Q: The target is a BON domain protein from Planctomycetia, possibly just one domain of it: MVLGKPVPDKTLLRSVTQKISQRSGGSGSKVVASVNGGVVTLTGVLGQEYQRRPLLSSMSGISGVRRTVDQMTVAPPKKREQ

The starting binder is an antibody Fv: VH: QVQLVQSGAEVKKPGSSVKVSCKASGGNFAKDIFSWVRQAPGQGLEWMGSIIHILDYTNYAQKFQGRVTITADESTSTAYMELSSLRSEDTAVYYCARSDMLGRTHWGQGTLVTVSS VL: DIQMTQSPSSVSASVGDRVTITCRASQGISSSLNWYQQKPGKAPKLLIYAADFLDSGVPSRFSGSGSGTDFTLTISSLQPEDFATYYCQQLRNYYTFGQGTKVEIK

Folding the sequences together gives this model.
């Protein structure tokens, strides 16, 4: 491993995307990631607020992630009309 | 690179509607966030709403809920904003803005909409 | 929605001055905050994204800091071309703007 060389953003994006798929498959969440210089940005809609912390925590465990930016919101309760 | 070209200025009567277009080039149209932001003369920037096509997600500022419709046409790479029931206080420059998933944002040139009775 | 409060509303400053503009969110927004510069008759121009990343081509005298609710834009040595209005915008939800800070010549 080259000392001081960061994980390529494309490689990091693949790892992050796989982790998101593992943690949010079938959960009603729609979350996508972007990576720049080891900074992961999560954008999208969570089904429930309790899903936020585990997802963010799983990002920090991925080799090469320097910081995670949280751009996720929680979907409002569905309206039964309209 | 990334460019946003908006439709031309419009003069409207109260009670009518306006539809402003925003043609995008470059980037990933479906994945990017398209926002509509207006600025009345001498005033600040006011977010009206946004669309993320790939997520099938549209969100509006509460102030404009019921009067604004934001859409996207991936086949033409064009976003639209329609504002109905126009009033004189809707006179403003209307901007489209395009943000990638990192938040890097590019702006269209603006479209002046004048509402006069 | 998330309210963004900028201060000050205006600053009167001289070329070479250090200018600091703050933006406070009514709830936590992580680092999901952009800073824009706008000159009269022009579209806003991105300066800083994700709280502290400098956009391409933006001079290094501009810097951003903060996370959570409190954010700062700093111009380390004001130049003639920096007299403008500056806005923050949060991108967490409802993408609201601060009310703007006008930087004008003393």
């Amino acid at each position: 491993m080259v000392l001081g060389k960061p994980v390529p953003d494309k490689t990091l994006l693949r790892s992050v995307t796989q982790k998101i798929s593992q943690r949010s498959g079938g959960s009603g969440s729609k979350v996508v990631a972007s990576v720049n210089g080891g900074v992961v940005t999560l954008t999208g809609v969570l089904g429930q607020e309790y899903q936020r912390r585990p997802l963010l925590s799983s990002m920090s465990g991925i080799s090469g992630v320097r910081r995670t930016v949280d751009q996720m919101t929680v979907a409002p309760p569905k309206k039964r009309e309209q | 690179q990334v460019q946003l070209v908006q439709s031309g200025a419009e003069v409207k009567k109260p009670g009518s509607s306006v539809k402003v277009s925003c043609k995008a080039s470059g980037g990933n149209f479906a994945k990017d966030i398209f926002s509509w932001v207006r600025q009345a003369p001498g005033q600040g920037l006011e977010w009206m709403g946004s669309i993320i096509h790939i997520l099938d997600y549209t969100n509006y500022a509460q102030k404009f809920q019921g009067r604004v419709t934001i859409t996207a046409d991936e086949s033409t790479s064009t976003a639209y904003m329609e504002l109905s029931s126009l009033r004189s206080e809707d006179t403003a420059v209307y901007y489209c803005a395009r943000s990638d998933m990192l938040g890097r944002t590019h702006w269209g040139q603006g479209t002046l909409v004048t509402v006069s009775s | 929605d998330i309210q963004m409060t900028q201060s000050p509303s205006s600053v009167s400053a001289s070329v070479g001055d250090r200018v600091t503009i703050t933006c406070r969110a009514s709830q936590g927004i992580s680092s999901s905050l952009n800073w824009y510069q706008q000159k009269p008759g022009k579209a806003p121009k991105l300066l800083i994204y994700a709280a502290d990343f400098l956009d391409s081509g933006v001079p290094s005298r501009f810097s951003g800091s903060g996370s959570g609710t409190d954010f700062t834009l700093t111009i380390s040595s004001l130049q003639p071309e920096d007299f403008a209005t500056y806005y923050c915008q949060q991108l967490r939800n409802y993408y609201t703007f601060g009310q703007g800070t006008k930087v004008e010549i003393k």

How does it sit?

A: Every structure and binding outcome here is a computed prediction, not a measurement. HC and LC mark the binder's heavy and light chains, and numbering runs sequentially along each chain.

The Fv lies across the target's strands. HC Met101 rests against target Val32 and Thr43, and HC Leu102 covers target Ser34 through Asn36. LC Asp52 and LC Arg92 form salt bridges with target Arg67 and Asp70, respectively.

Q: I'm worried LC Ser32Asn might wreck binding. Should I be?

A: Yes, binding is predicted to worsen sharply. The serine hydrogen-bonds to the backbone of target Asp70 and lies against Gln71. With asparagine, no reliable pose emerges, perhaps because there is little room beside that strand.

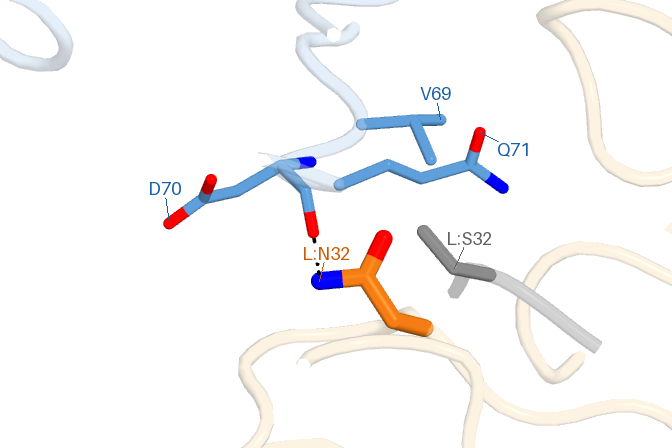
LC Ser32Asn is shown near target Val69, Asp70 and Gln71, with the old side chain gray, the new one orange and target residues blue. Dashes in these pictures mark polar contacts in a single prediction; the discussion ignores those that don't recur across predictions.

Q: Does LC Phe53Trp with LC Leu91Phe bind more tightly than the parent sequence?

A: No, much less tightly, by prediction. LC Phe53 touches target Val39, while LC Leu91 grazes target Gln71. The variant cannot be placed with confidence. Added bulk may be responsible, at either position or both.

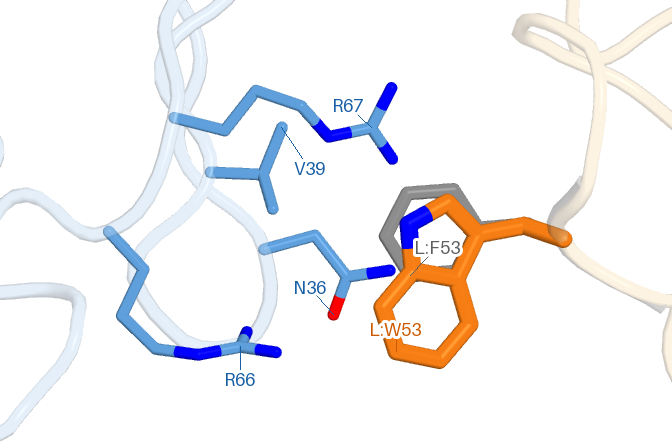
LC Phe53Trp is overlaid on the earlier pose near target Val39 and Arg67.

Q: Is LC Arg92Phe an improvement?

A: No, it's a large predicted step backward. Although near the like-charged target Arg52, the arginine pairs with Asp70 and hydrogen-bonds to the Met72 backbone. Phenylalanine can do neither, which may explain the uncertain pose.

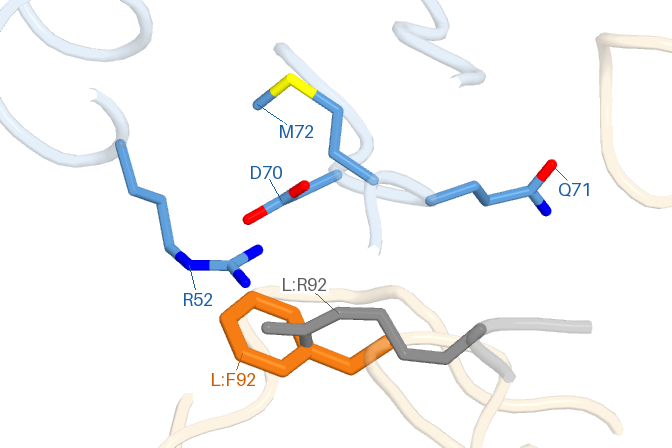
LC Arg92Phe appears with target Arg52, Asp70 and Met72.

Q: What happens when the binder carries HC Leu102Val and LC Ser31Ala?

A: Predicted binding deteriorates badly, with no dependable pose. Valine shortens the side chain covering target Ser34 through Asn36, and alanine removes a hydroxyl where serine bonds to target Arg67. This trial cannot separate their effects.

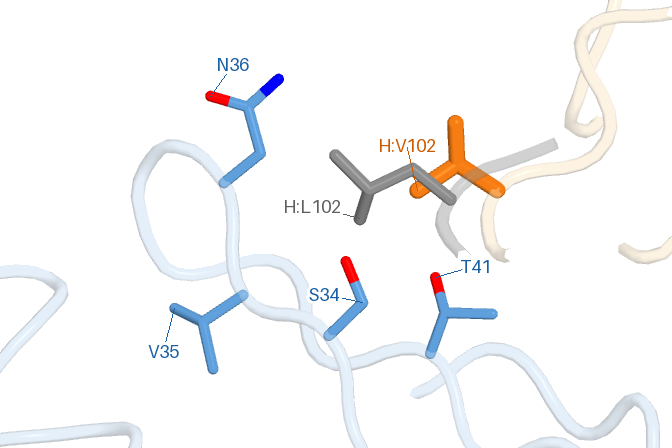
HC Leu102Val is shown beside target Ser34, Val35 and Asn36.

Q: Should I worry about HC Leu102Gly?

A: No, it is expected to enhance binding, and this variant becomes the parent sequence. Leucine's packing gives way to a hydrogen bond from the glycine backbone to target Ser34. Losing the side chain may let the loop approach the strand more closely.

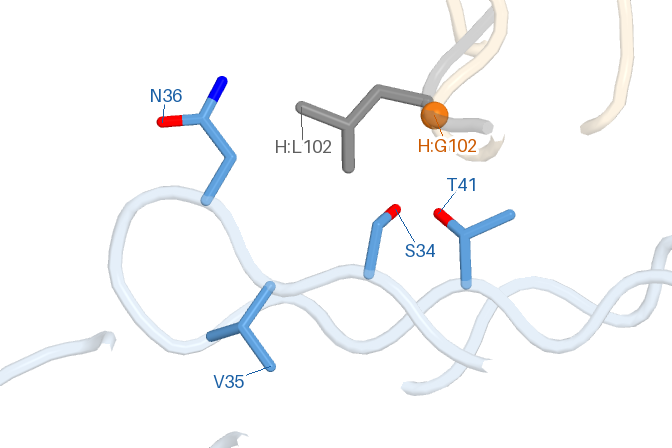
HC Leu102Gly is shown beside target Ser34, Val35 and Asn36.

Q: Do LC Ser32Trp and LC Tyr94Gln together tighten binding?

A: No, modelled binding is far weaker, and the pose is unresolved. LC Ser32 now hydrogen-bonds to target Gln71, whereas LC Tyr94 has no consistent contact. Crowding by tryptophan is plausible, though not isolated here.

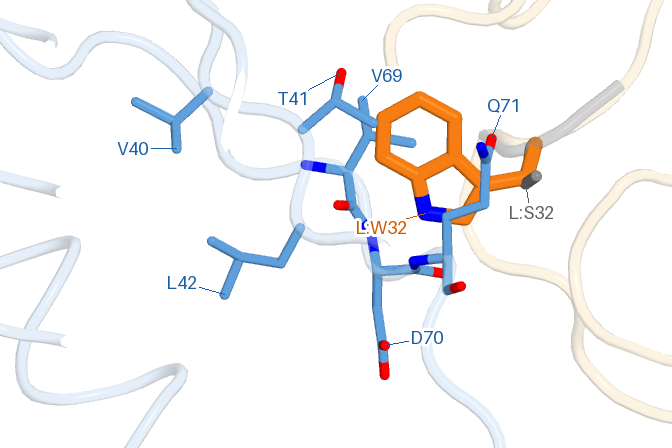
LC Ser32Trp is overlaid on the earlier pose near target Thr41, Asp70 and Gln71.

Q: Does LC Arg92His improve on the parent sequence?

A: No, it's a major predicted setback. Histidine still touches target Asp70 and bonds to its backbone, and LC Ser30 gains a bond to the target Thr68 backbone. These apparently cannot replace the lost salt bridge and Met72 bond, as histidine is shorter and mostly neutral.

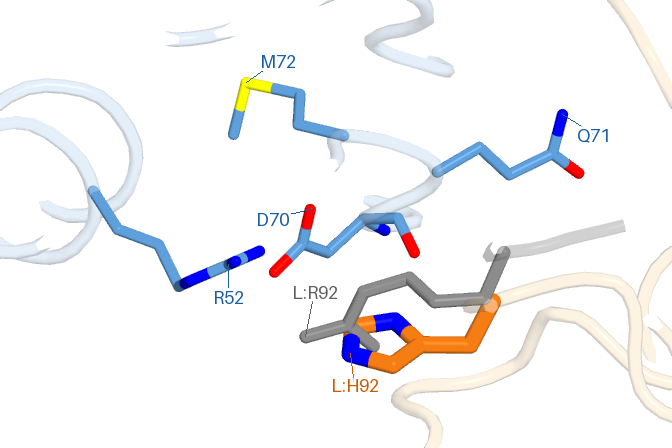
LC Arg92His appears with target Asp70, Gln71 and Met72.

Q: What happens with LC Ser32Leu plus LC Phe53Leu?

A: Binding is computed to fall steeply, without a trustworthy pose. One substitution removes the serine bonding to target Gln71, and the other removes the ring against target Asn36 and Val39. Either loss could matter.

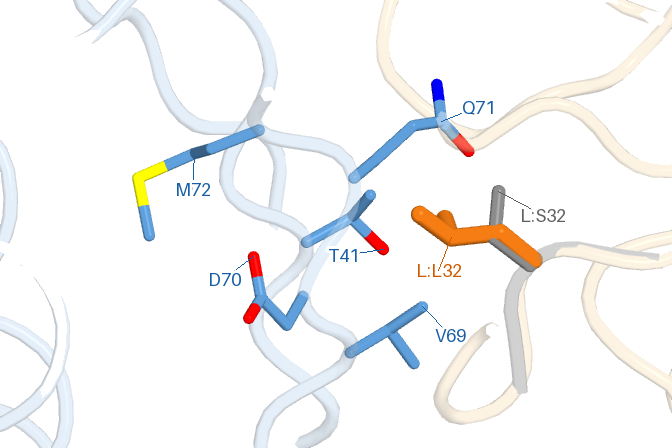
LC Ser32Leu is overlaid on the earlier pose near target Thr41 and Gln71.

Q: Might LC Tyr49Val damage binding?

A: Yes, severely, according to the prediction. This framework tyrosine hydrogen-bonds to target Asn36. Valine lacks both its reach and its hydroxyl, which may be why the binder finds no clear placement.

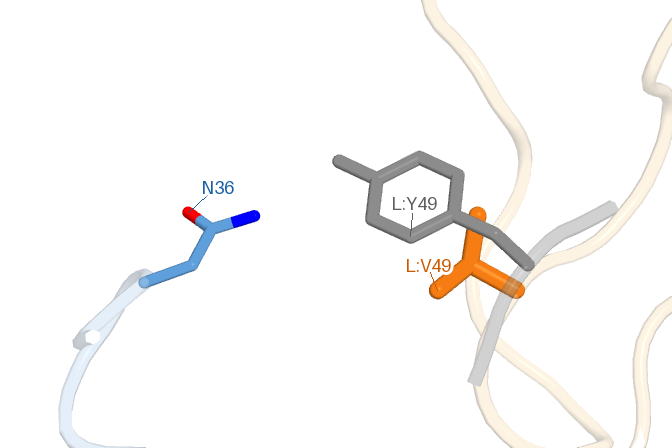
LC Tyr49Val is overlaid on the earlier pose beside target Asn36.

Q: Does the LC Ser32Gln variant bind more tightly?

A: No, it is predicted to bind far less tightly. Serine's bond to target Gln71 gives way to an uncertain pose. Glutamine, like asparagine, can form hydrogen bonds, so small size seems to matter here beyond polarity.

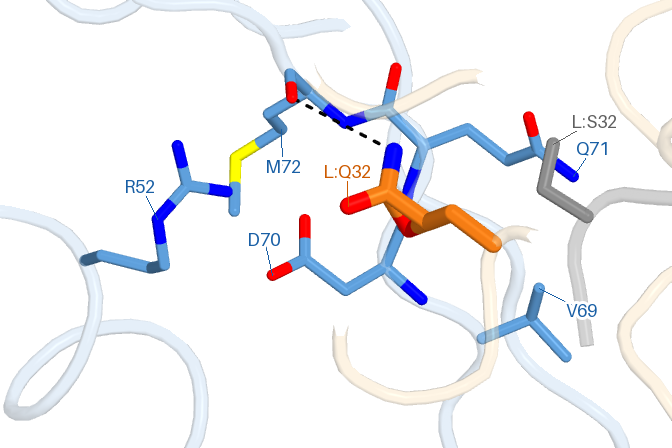
LC Ser32Gln appears with target Val69, Asp70 and Gln71.

Q: Is LC Asp52Asn an improvement?

A: No, it's a predicted step backward. The salt bridge with target Arg67 becomes a hydrogen bond, and LC Leu91 loses contact with target Gln71. Since the two side chains are similar in shape, the charge is probably what helps.

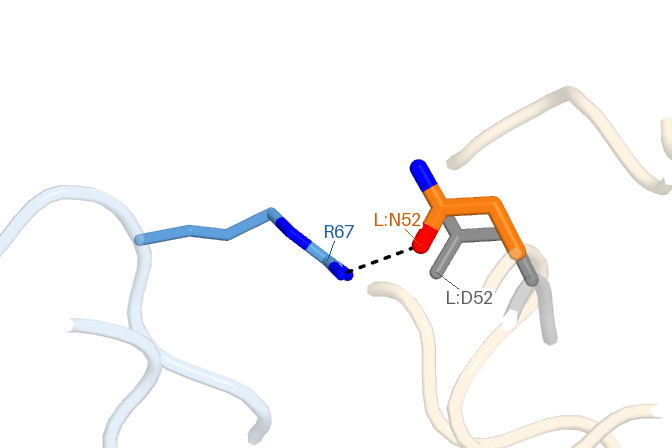
LC Asp52Asn is shown beside target Arg67.

Q: What happens with HC Met101Gln and LC Tyr94Gln?

A: Predicted binding improves, and both join the parent sequence. Methionine contacts target Val32 and Thr43, whereas HC Gln101 reaches target Leu13 and bonds backbone to backbone with Val35. The pose shifts, bringing HC Ile33 against target Thr43 and HC Ile52 against both Val32 and Thr43. Meanwhile, HC Gly102 loses its bond to target Ser34, and LC Ser30 leaves target Asp70.

LC position 94 makes no lasting contact before or after, but neither substitution can be credited alone.

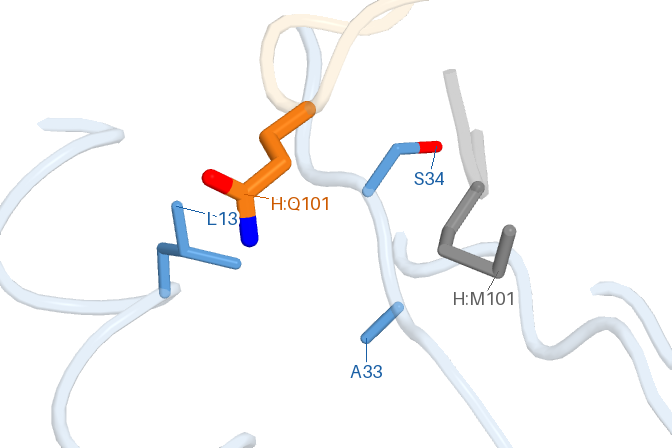
HC Met101Gln is shown near target Leu13, Ala33 and Ser34, with the old binder overlaid on the new pose.

Q: Should I be concerned about LC Phe53Arg?

A: Yes, binding is expected to worsen greatly, and the placement becomes unreliable. The ring now lies against target Val39 and Arg67. Arginine would trade that aromatic surface for a positive charge beside another, a likely mismatch.

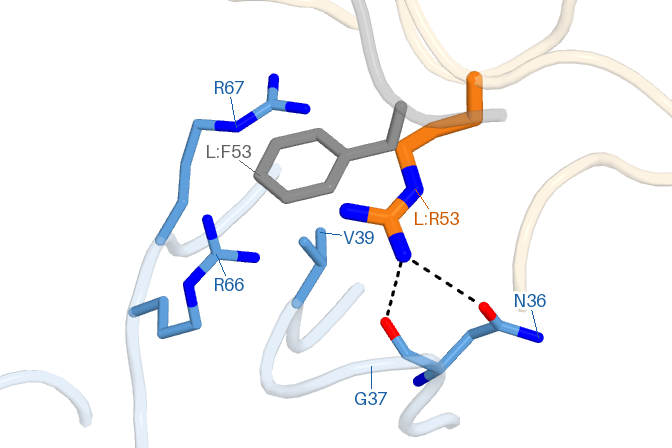
LC Phe53Arg appears with target Val39, Arg66 and Arg67.

Q: Does LC Arg92His tighten binding in this newer parent sequence?

A: No, predicted binding is again much weaker, this time without a credible pose. Arginine still forms the salt bridge with target Asp70 and bonds to the Asp70 and Met72 backbones. Its charge and reach seem to matter despite the shift.

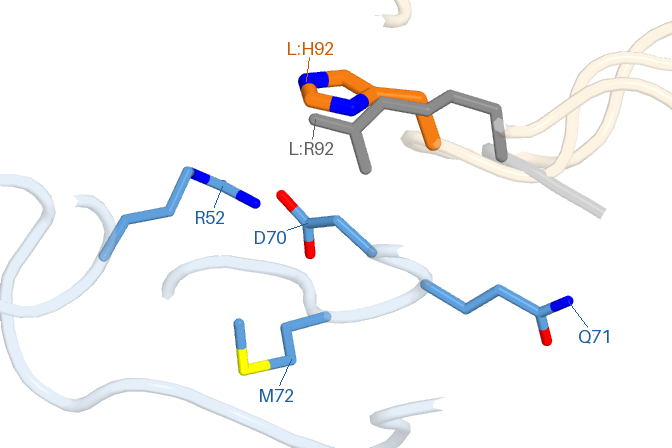
LC Arg92His is shown near target Arg52, Asp70 and Met72.

Q: Is HC Ile54Val with LC Phe53His an improvement?

A: No, it's a large computed decline, leaving the pose in doubt. HC Ile54 only brushes target Val32, while histidine puts a more polar ring where LC Phe53 meets target Val39 and Arg67. The ring change is a reasonable suspect, but either could contribute.

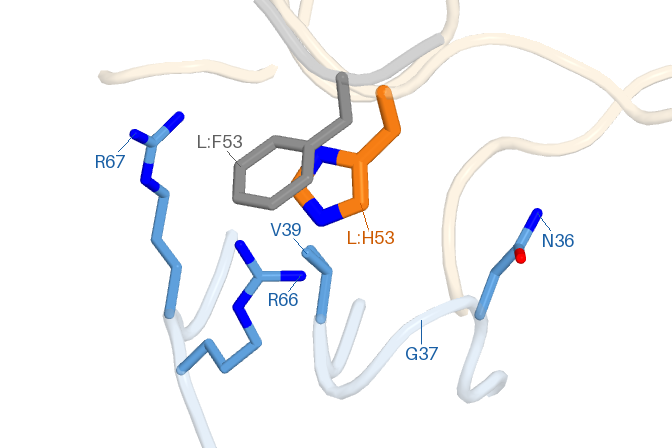
LC Phe53His is overlaid on the earlier pose near target Val39 and Arg67.

Q: What does HC Ser99Arg do to binding?

A: Binding is predicted to improve, and the substitution is carried forward. Serine has no stable target contact, whereas arginine hydrogen-bonds to target Thr43 and Gln71. Its length appears to span a gap that serine cannot.

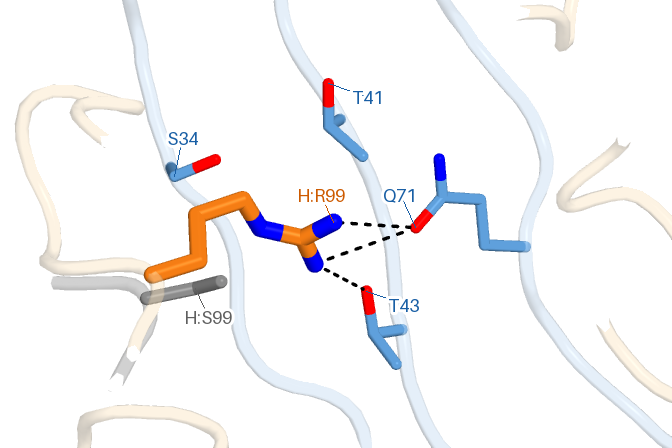
HC Ser99Arg appears with target Thr43 and Gln71.

Q: I'm worried HC Arg99Ile might hurt. Should I be?

A: Yes, modelled binding worsens. Isoleucine loses the bonds to target Thr43 and Gln71 without making a steady contact of its own, and HC Tyr57 loses touch with target Gly44. This supports the case for a long, polar side chain.

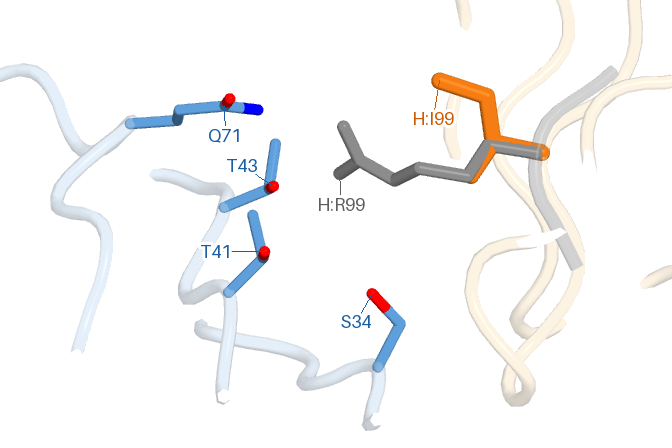
HC Arg99Ile appears with target Thr43 and Gln71.

Q: Which design comes out best overall?

A: The one carrying HC Ser99Arg, HC Met101Gln, HC Leu102Gly and LC Tyr94Gln. It has a confidently modelled interface and is predicted to bind far better than the start.

Its sequence is: VH: QVQLVQSGAEVKKPGSSVKVSCKASGGNFAKDIFSWVRQAPGQGLEWMGSIIHILDYTNYAQKFQGRVTITADESTSTAYMELSSLRSEDTAVYYCARRDQGGRTHWGQGTLVTVSS VL: DIQMTQSPSSVSASVGDRVTITCRASQGISSSLNWYQQKPGKAPKLLIYAADFLDSGVPSRFSGSGSGTDFTLTISSLQPEDFATYYCQQLRNQYTFGQGTKVEIK

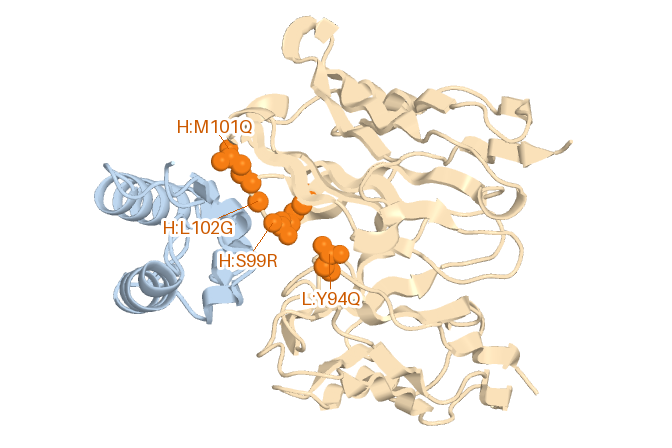
The whole final complex shows the target in pale blue, the binder in pale orange and the side chains that differ from the start as orange spheres.

Q: So what does this target want from a binder?

A: The predictions favor complementary charges, with LC Asp52 facing target Arg67 and LC Arg92 facing target Asp70. They also favor aromatic cover, with LC Tyr49 bonding to target Asn36 and LC Phe53 lying over Val39, Arg66 and Arg67.

In the third HC binding loop, they favor a long hydrogen-bond donor at 99 to reach target Thr43 and Gln71, and glycine at 102. HC Gln101 meets target Leu13 and Val35, though its benefit is seen only alongside LC Gln94. HC Ile52, Leu55 and Tyr57 supply largely hydrophobic packing around target Val32 and Val45.

The predictions argue against neutralizing either salt bridge, shortening LC Tyr49 to valine, putting arginine at LC 53 or putting isoleucine at HC 99. They also favor keeping LC Ser32 small: although it is not among the final design's main contacts, every variant that enlarges it fares far worse.